Student: A tyrosine sits in a loop of this target, a Bola-like protein from Dothideomycetes, surrounded by acidic residues. How does a nanobody approach it? Here are the sequences, each numbered sequentially, with no antibody numbering scheme.

Target: MVPRVQRCYATEEQTPVEPPDYLDERELKVFETIKRELHPLKLDVQDISGGCGSMYAIDVVSERFKGLPVIKQHRLVNKILGDQMKDWHGVQLKTKAP

Starting nanobody: EVQLVESGGGLVQAGGSLGLSCSASGLTSSVLYKGWYRQAPGKQREFVARIYSGGSTNYADTVKGRFTISRDNAKNTVYLQMNSLKPEDTAVYYCSSRYESPSLYWGQGTLVTVSS

Folding the sequences together gives this model.
Amino acid sequence: MVPRVQRCYATEEQTPVEPPDYLDERELKVFETIKRELHPLKLDVQDISGGCGSMYAIDVVSERFKGLPVIKQHRLVNKILGDQMKDWHGVQLKTKAP
Amino acid sequence: EVQLVESGGGLVQAGGSLGLSCSASGLTSSVLYKGWYRQAPGKQREFVARIYSGGSTNYADTVKGRFTISRDNAKNTVYLQMNSLKPEDTAVYYCSSRYESPSLYWGQGTLVTVSS
């Protein structure tokens, strides 16, 4: 019995998120930056620029967002991504406190 | 439901070439990308190559210049041409497809063994 199969049927609990094995190398770099800085409960990263690495959709749930309005949650993510974003054409952010 | 079936795996000598194909059946929505991943014994599955719906491609650094991903949309088939194979390329190769209704599908895998 492989424990990973049951992840499809169970709520993400207190386990640190691990990068999915379907990320490309650029997506993985973004994922690990956010993982390190926000310690998220849920994190998804997807290149939405058709493979150019210049636009990403990011869905993140973190305790660091508690008490922050959405605009401040987004500012925190933008600060964390910093230099990685300098050549990006955009980012779509979905942020949530647990 | 989408089903993916890989073929073309086998045994090949180092320096040789091998072509993989992946046929898809079923439809759910517009495809975002198709890709190849591989898993060597005792390791996590890793990215190899993607081809996006617009035709652009992306490769892992370890395979750039040696592997080529391509597709035939009329046949719902994606290909991986692997040249200059090394023993380190030995793995089960999986194809995958990502669709707009964020469904990710995997094939069963095809074994590629590169002997030294």
């Amino acid at each position: 019995m492989v424990p990973r199969v049951q992840r499809c049927y169970a709520t993400e609990e207190q386990t640190p998120v691990e990068p999915p094995d379907y990320l490309d190398e650029r997506e993985l770099k973004v994922f690990e930056t956010i993982k390190r800085e926000l310690h998220p409960l849920k994190l998804d990263v997807q290149d939405i620029s058709g493979g150019c690495g210049s636009m990403y959709a990011i869905d993140v749930v973190s305790e660091r967002f508690k008490g922050l309005p959405v605009i401040k949650q987004h500012r925190l993510v933008n600060k964390i991504l910093g230099d990685q974003m300098k050549d990006w054409h955009g980012v779509q952010l979905k942020t949530k406190a647990p | 439901e989408v089903q993916l079936v890989e073929s073309g795996g086998g045994l090949v000598q180092a320096g040789g070439s091998l072509g993989l194909s992946c046929s898809a059946s079923g439809l759910t929505s517009s495809v975002l990308y198709k890709g190849w991943y591989r898993q060597a014994p005792g390791k996590q599955r890793e990215f190899v190559a993607r081809i996006y719906s617009g035709g652009s491609t992306n490769y892992a650094d370890t395979v750039k210049g040696r592997f080529t991903i391509s597709r035939d949309n009329a046949k719902n088939t994606v290909y991986l041409q692997m040249n200059s194979l090394k023993p380190e390329d030995t793995a089960v190769y999986y194809c995958s497809s990502r669709y707009e209704s964020p469904s990710l599908y995997w094939g069963q895998g095809t074994l590629v063994t590169v002997s030294s």

Tutor: That tyrosine is target Y22, and the binder's Y37, L104 and W106 lie against it. Binder R45 forms a salt bridge with target D21, and binder R50 does so with target D24 and E27. All the structures and binding effects we discuss are computed, not measured.

Student: The first candidate is N58H/L104V. Binder N58, in CDR2, hydrogen-bonds to target D24, and L104, in CDR3, rests on target Y22. What happens?

Tutor: The pair is expected to enhance affinity and becomes the current lead. H58 lies against target D24 and R26 and hydrogen-bonds to E25 and R26, while V104 still meets Y22. Binder Y37 and D61 lose contacts with target D21 and E25, respectively. Histidine's broader polar ring may suit this charged patch, but neither substitution is tested alone.

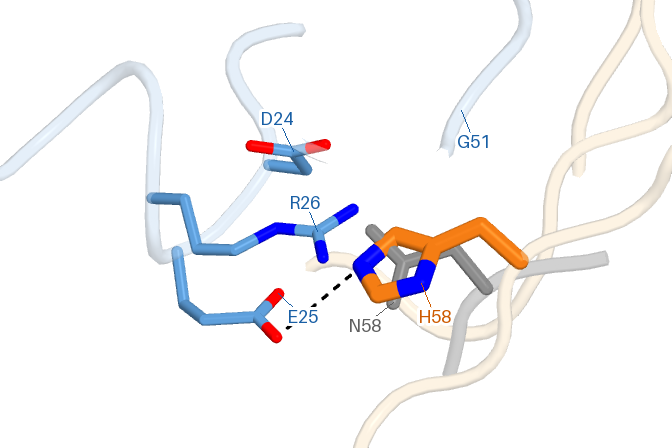
N58H beside target D24, E25, R26 and G51, with the old side chain gray, the new one orange and target residues blue. Each close-up shows one of several predicted models, with close polar atoms joined by dashes; the text follows the consensus of the predictions, so the two can differ.

Student: What about L32N? This CDR1 leucine only grazes target Q46.

Tutor: It is expected to enhance affinity, so it joins the lead. N32 fits against target Q46, hydrogen-bonding to it and to the backbone of D47. An amide probably suits this polar strand better than a hydrocarbon does.

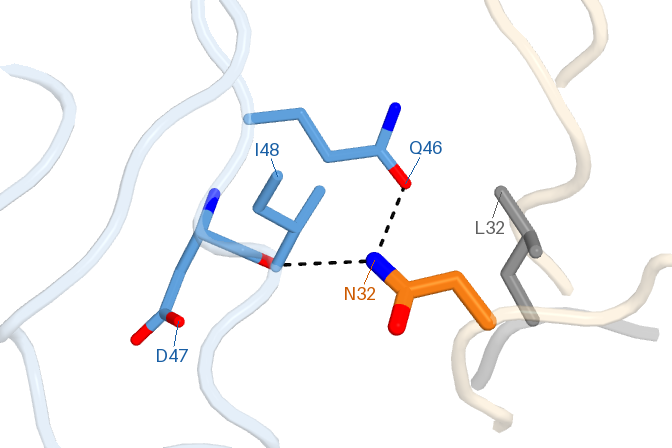
L32N with target Q46, D47 and I48.

Student: R50K/Y52L/H58R is all in CDR2. Besides its salt bridges, R50 hydrogen-bonds to target Y22's backbone; Y52 covers target G50 and G51; H58 meets the D24 to R26 stretch.

Tutor: Together they are expected to reduce affinity sharply, and the lead stays. No reliable binding arrangement emerges, so there are no new contacts to read and no single substitution to blame.

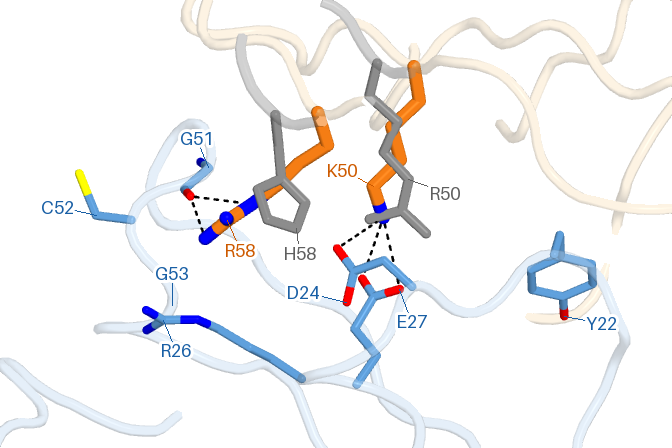
R50K and H58R near target Y22, D24, R26, E27 and G51.

Student: And Y52D/S56R? Y52 lies over the target's glycines, and binder S56 now only brushes G50.

Tutor: This is expected to reduce affinity greatly, leaving the complex uncertain. Aspartate removes the ring and brings negative charge toward an acidic surface, a plausible cost, though R56 could contribute.

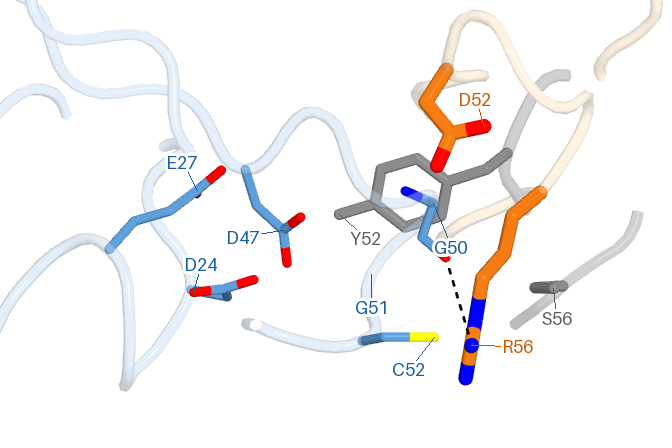
Y52D and S56R near target D24, E27, D47, G50 and G51.

Student: Take Y33V/R50Y/S101N. Y33 in CDR1 skims target Y22, S101 in CDR3 skims target Q46, and R50 bridges D24 and E27.

Tutor: A large reduction in affinity is expected, with no dependable placement of the nanobody. Tyrosine cannot form R50's salt bridges, which may matter more than altering the light contacts.

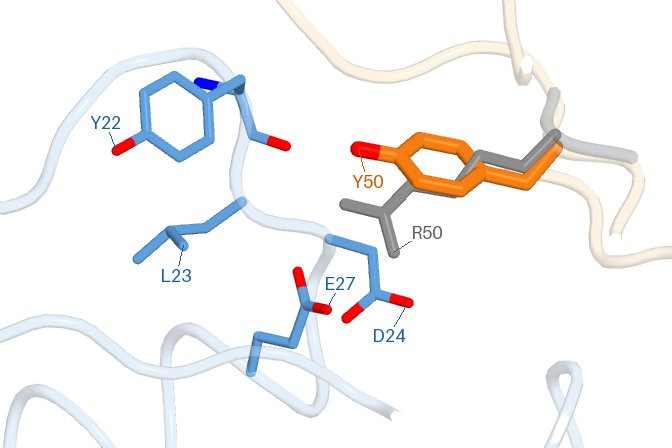
R50Y laid onto the lead's pose, with target Y22, L23, D24 and E27.

Student: Y33I/R50K changes that same light contact with target Y22, and puts another positive residue opposite D24 and E27. How does it fare?

Tutor: It too is expected to reduce affinity steeply, and its docking is unresolved. Lysine may lack the spread of hydrogen-bond donors that lets arginine reach both acids and a backbone, but Y33I is an alternative explanation.

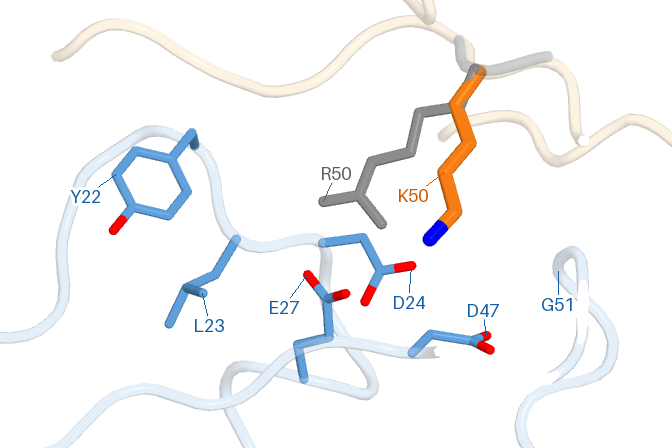
R50K laid onto the lead's pose, near target Y22, D24, E27 and D47.

Student: Then there is N32G/Y52D/R98E. N32 bonds to target Q46 and D47, and Y52 covers the glycines. R98, in CDR3, touches target Y22 and Q46 and pairs with D44.

Tutor: The trio is expected to reduce affinity heavily, and no credible complex is predicted. Glycine gives up the amide, and the added acids would face an acidic target. Any of these might be responsible.

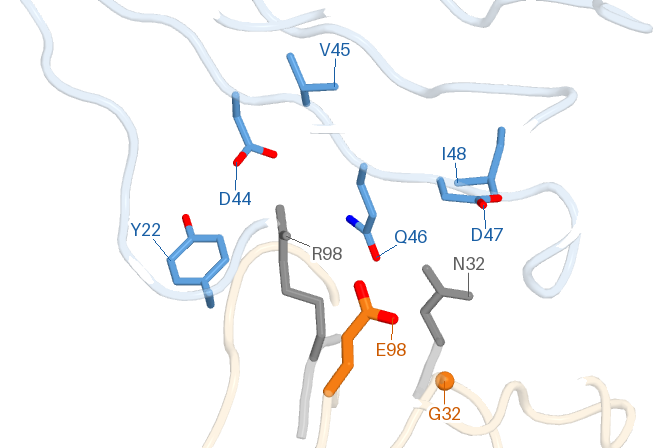
R98E and N32G laid onto the lead's pose, near target Y22, D44, Q46 and D47.

Student: How about V31I/Y52F/H58R? V31 in CDR1 has no lasting target contact, Y52 rests on G50 and G51, and H58 bonds to E25 and R26.

Tutor: They are expected to reduce affinity by a wide margin. I31 stays clear of the target, and F52 still covers the glycines. R58 gains a salt bridge with target D24, but loses histidine's hydrogen bonds and sits near the positive R26, which may offset that gain.

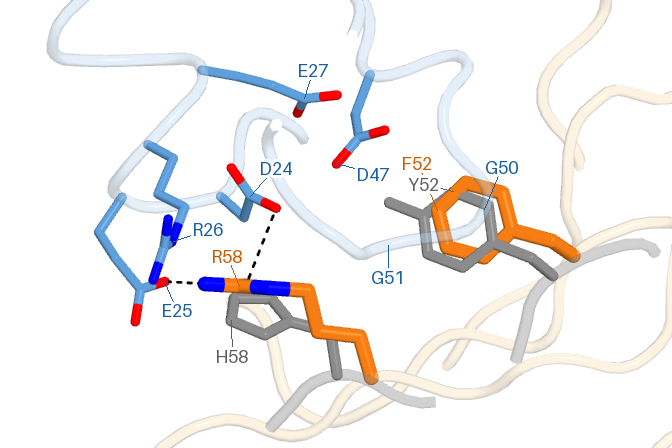
H58R and Y52F near target D24, E25, R26, G50 and G51.

Student: What does Y52F do alone, at that contact with the target's glycines?

Tutor: It is expected to reduce affinity, though less severely, suggesting that H58R or V31I added to the previous loss. F52 keeps the same packing. The hydroxyl seems to matter, but these contacts do not show why.

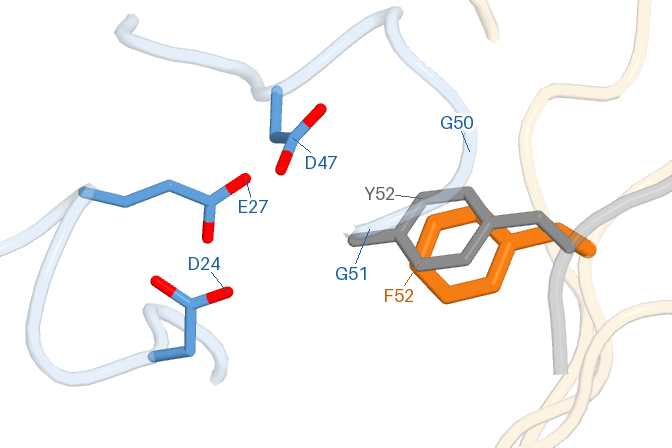
Y52F near target D47, G50 and G51.

Student: And Y52E, in place of the ring over G50 and G51?

Tutor: That is expected to reduce affinity drastically, with no trustworthy pose. Glycines leave their backbone exposed for a flat ring to lie on. Glutamate offers no such face and may be repelled by nearby target acids.

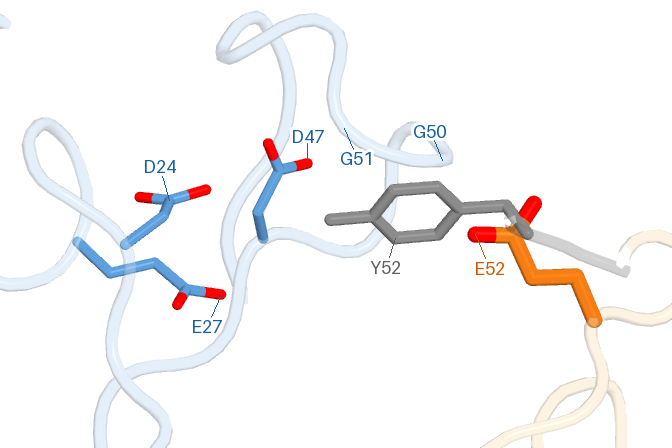
Y52E near target D24, E27, D47, G50 and G51.

Student: P102N changes a CDR3 proline that makes no consistent contact with the target. What is the prediction?

Tutor: It is expected to enhance affinity, and the lead takes it up. N102 hydrogen-bonds to target D44 and Q46. Binder R98 also gains a salt bridge with target E27, and Y33 a bond to Y22's backbone. Asparagine supplies donors that proline lacks, and may let the loop settle differently.

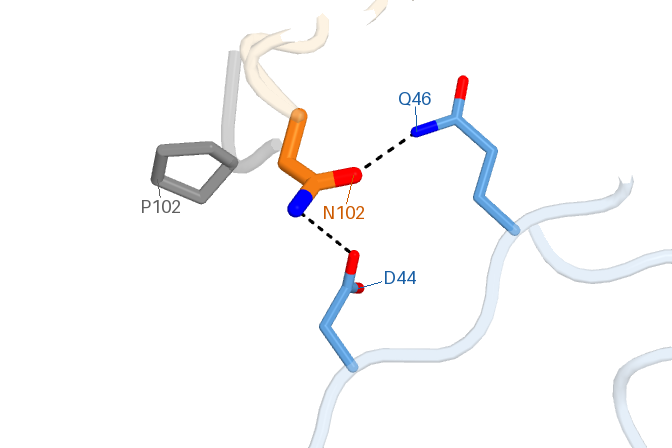
P102N with target D44 and Q46.

Student: Consider K34T/Y99T/E100W. K34 in CDR1 makes no stable target contact, while Y99 and E100 in CDR3 just reach target Q46.

Tutor: This set is expected to enhance affinity and becomes the current lead. W100 leans on target I48, T99's backbone bonds to Q46, and T34 stays out of contact. Binder Y52 now hydrogen-bonds to target R26 and D47, and Y33 switches from Y22 to E27, while N32 loses its bond to Q46. Trading an acid for a ring beside isoleucine plausibly helps, but the credit belongs to the set.

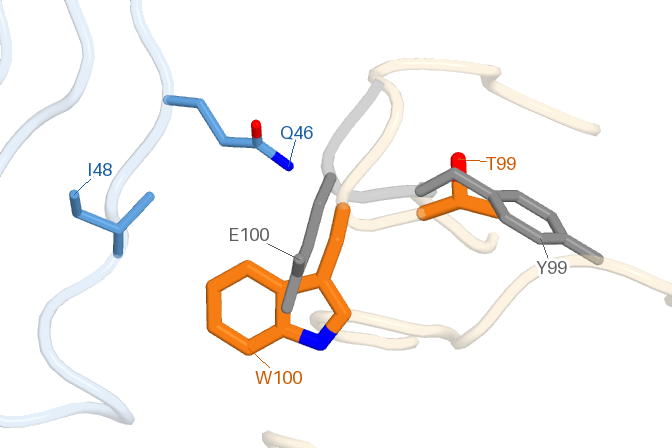
E100W and Y99T with target Q46 and I48.

Student: With Y52 now bonding to target R26 and D47 as well as covering the glycines, what does Y52N do?

Tutor: It is expected to reduce affinity substantially. N52 reaches only target G50, bonding to its backbone. The nanobody shifts, and binder R50 and T99 lose their bonds to target Y22 and Q46. Polarity apparently cannot replace tyrosine's ring and reach.

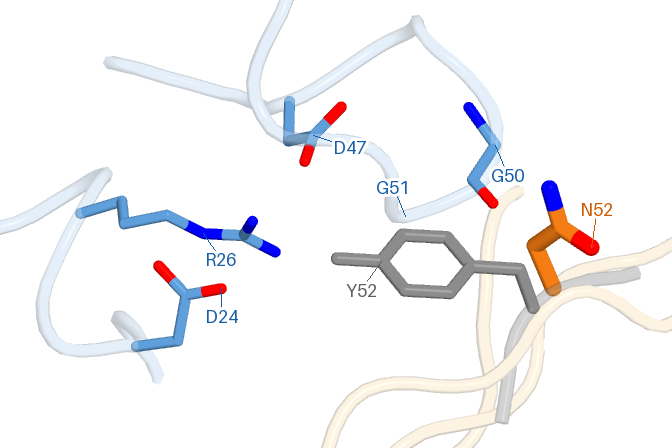
Y52N near target R26, D47, G50 and G51.

Student: What about N102R, where asparagine hydrogen-bonds to target D44?

Tutor: Affinity is expected to stay about the same, so the lead keeps N102. R102 forms salt bridges with target D44 and D59 and bonds to Q46. However, binder R98 loses its bridge to target E27, and S56 its bond to G50, so gains and losses may cancel.

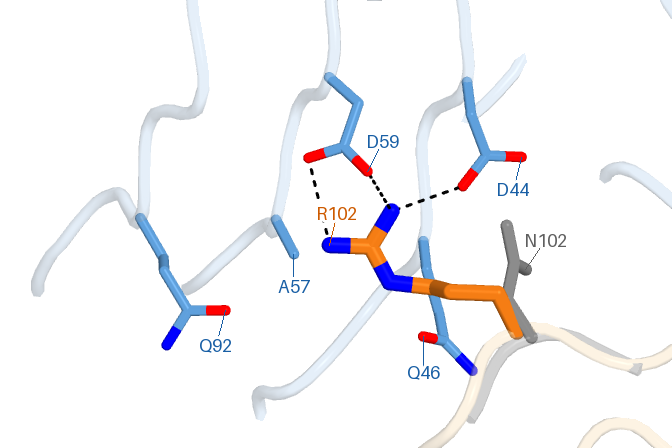
N102R with target D44, Q46 and D59.

Student: R50N/Y52I replaces the arginine holding target Y22, D24 and E27, and the tyrosine spanning R26, D47 and the glycines. What follows?

Tutor: The pair is expected to reduce affinity strongly, and the binding geometry is left in doubt. Losing both the charge and the aromatic ring probably undermines CDR2's hold.

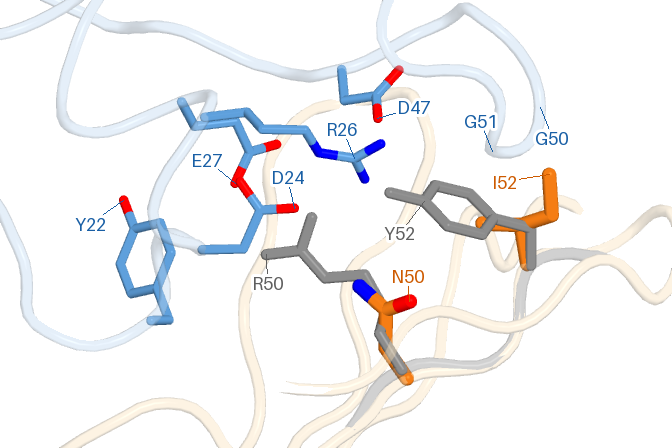
R50N and Y52I laid onto the lead's pose, near target Y22, D24, E27, D47 and G51.

Student: And S56A? In the current lead, S56 hydrogen-bonds to target G50's backbone.

Tutor: Affinity is expected to be essentially unchanged, and the lead retains serine. A56 only brushes target G50 and G51, so that hydrogen bond seems to contribute little.

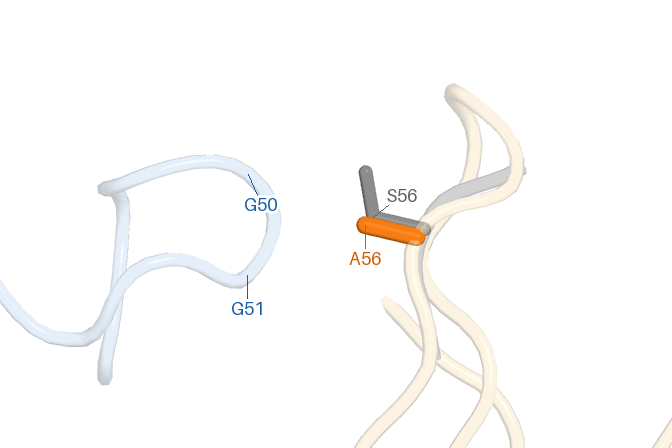
S56A with target G50 and G51.

Student: Which design comes out best overall?

Tutor: The one carrying L32N/K34T/N58H/Y99T/E100W/P102N/L104V. It is expected to enhance affinity greatly over the start, and its interface is predicted with confidence.

Final nanobody: EVQLVESGGGLVQAGGSLGLSCSASGLTSSVNYTGWYRQAPGKQREFVARIYSGGSTHYADTVKGRFTISRDNAKNTVYLQMNSLKPEDTAVYYCSSRTWSNSVYWGQGTLVTVSS

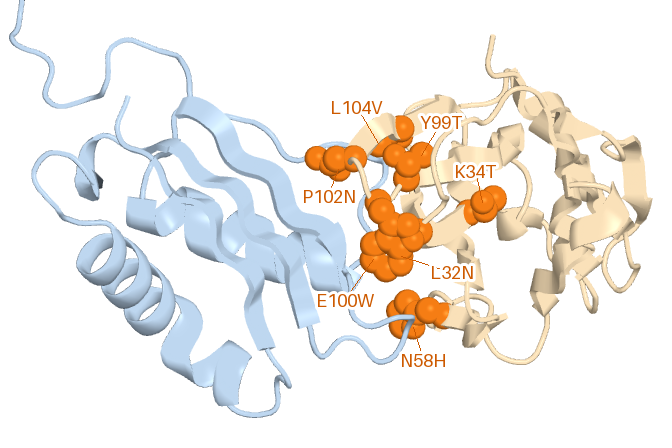
The final complex, with the target pale blue, the binder pale orange and side chains that differ from the start as orange spheres.

Student: So what does this target want from a binder?

Tutor: The predictions favor tyrosine at binder position 52, with its ring over target G50 and G51 and its hydroxyl available to polar neighbors. They favor arginines at 50 and 98 facing target D24, E27 and D44, although neither is changed alone. Binder Y37, V104 and W106 surround target Y22, and R45 pairs with D21.

Along the target's D44 to D47 strand, they favor hydrogen-bonding side chains: asparagine at binder 32, and asparagine or arginine at 102. Histidine at 58 beside target E25 and R26, and tryptophan at 100 on I48, belong to favorable combinations, while 56 accepts serine or alanine. The predictions argue against replacing Y52, even with phenylalanine, against combinations that remove R50, and against adding acids opposite this already acidic site.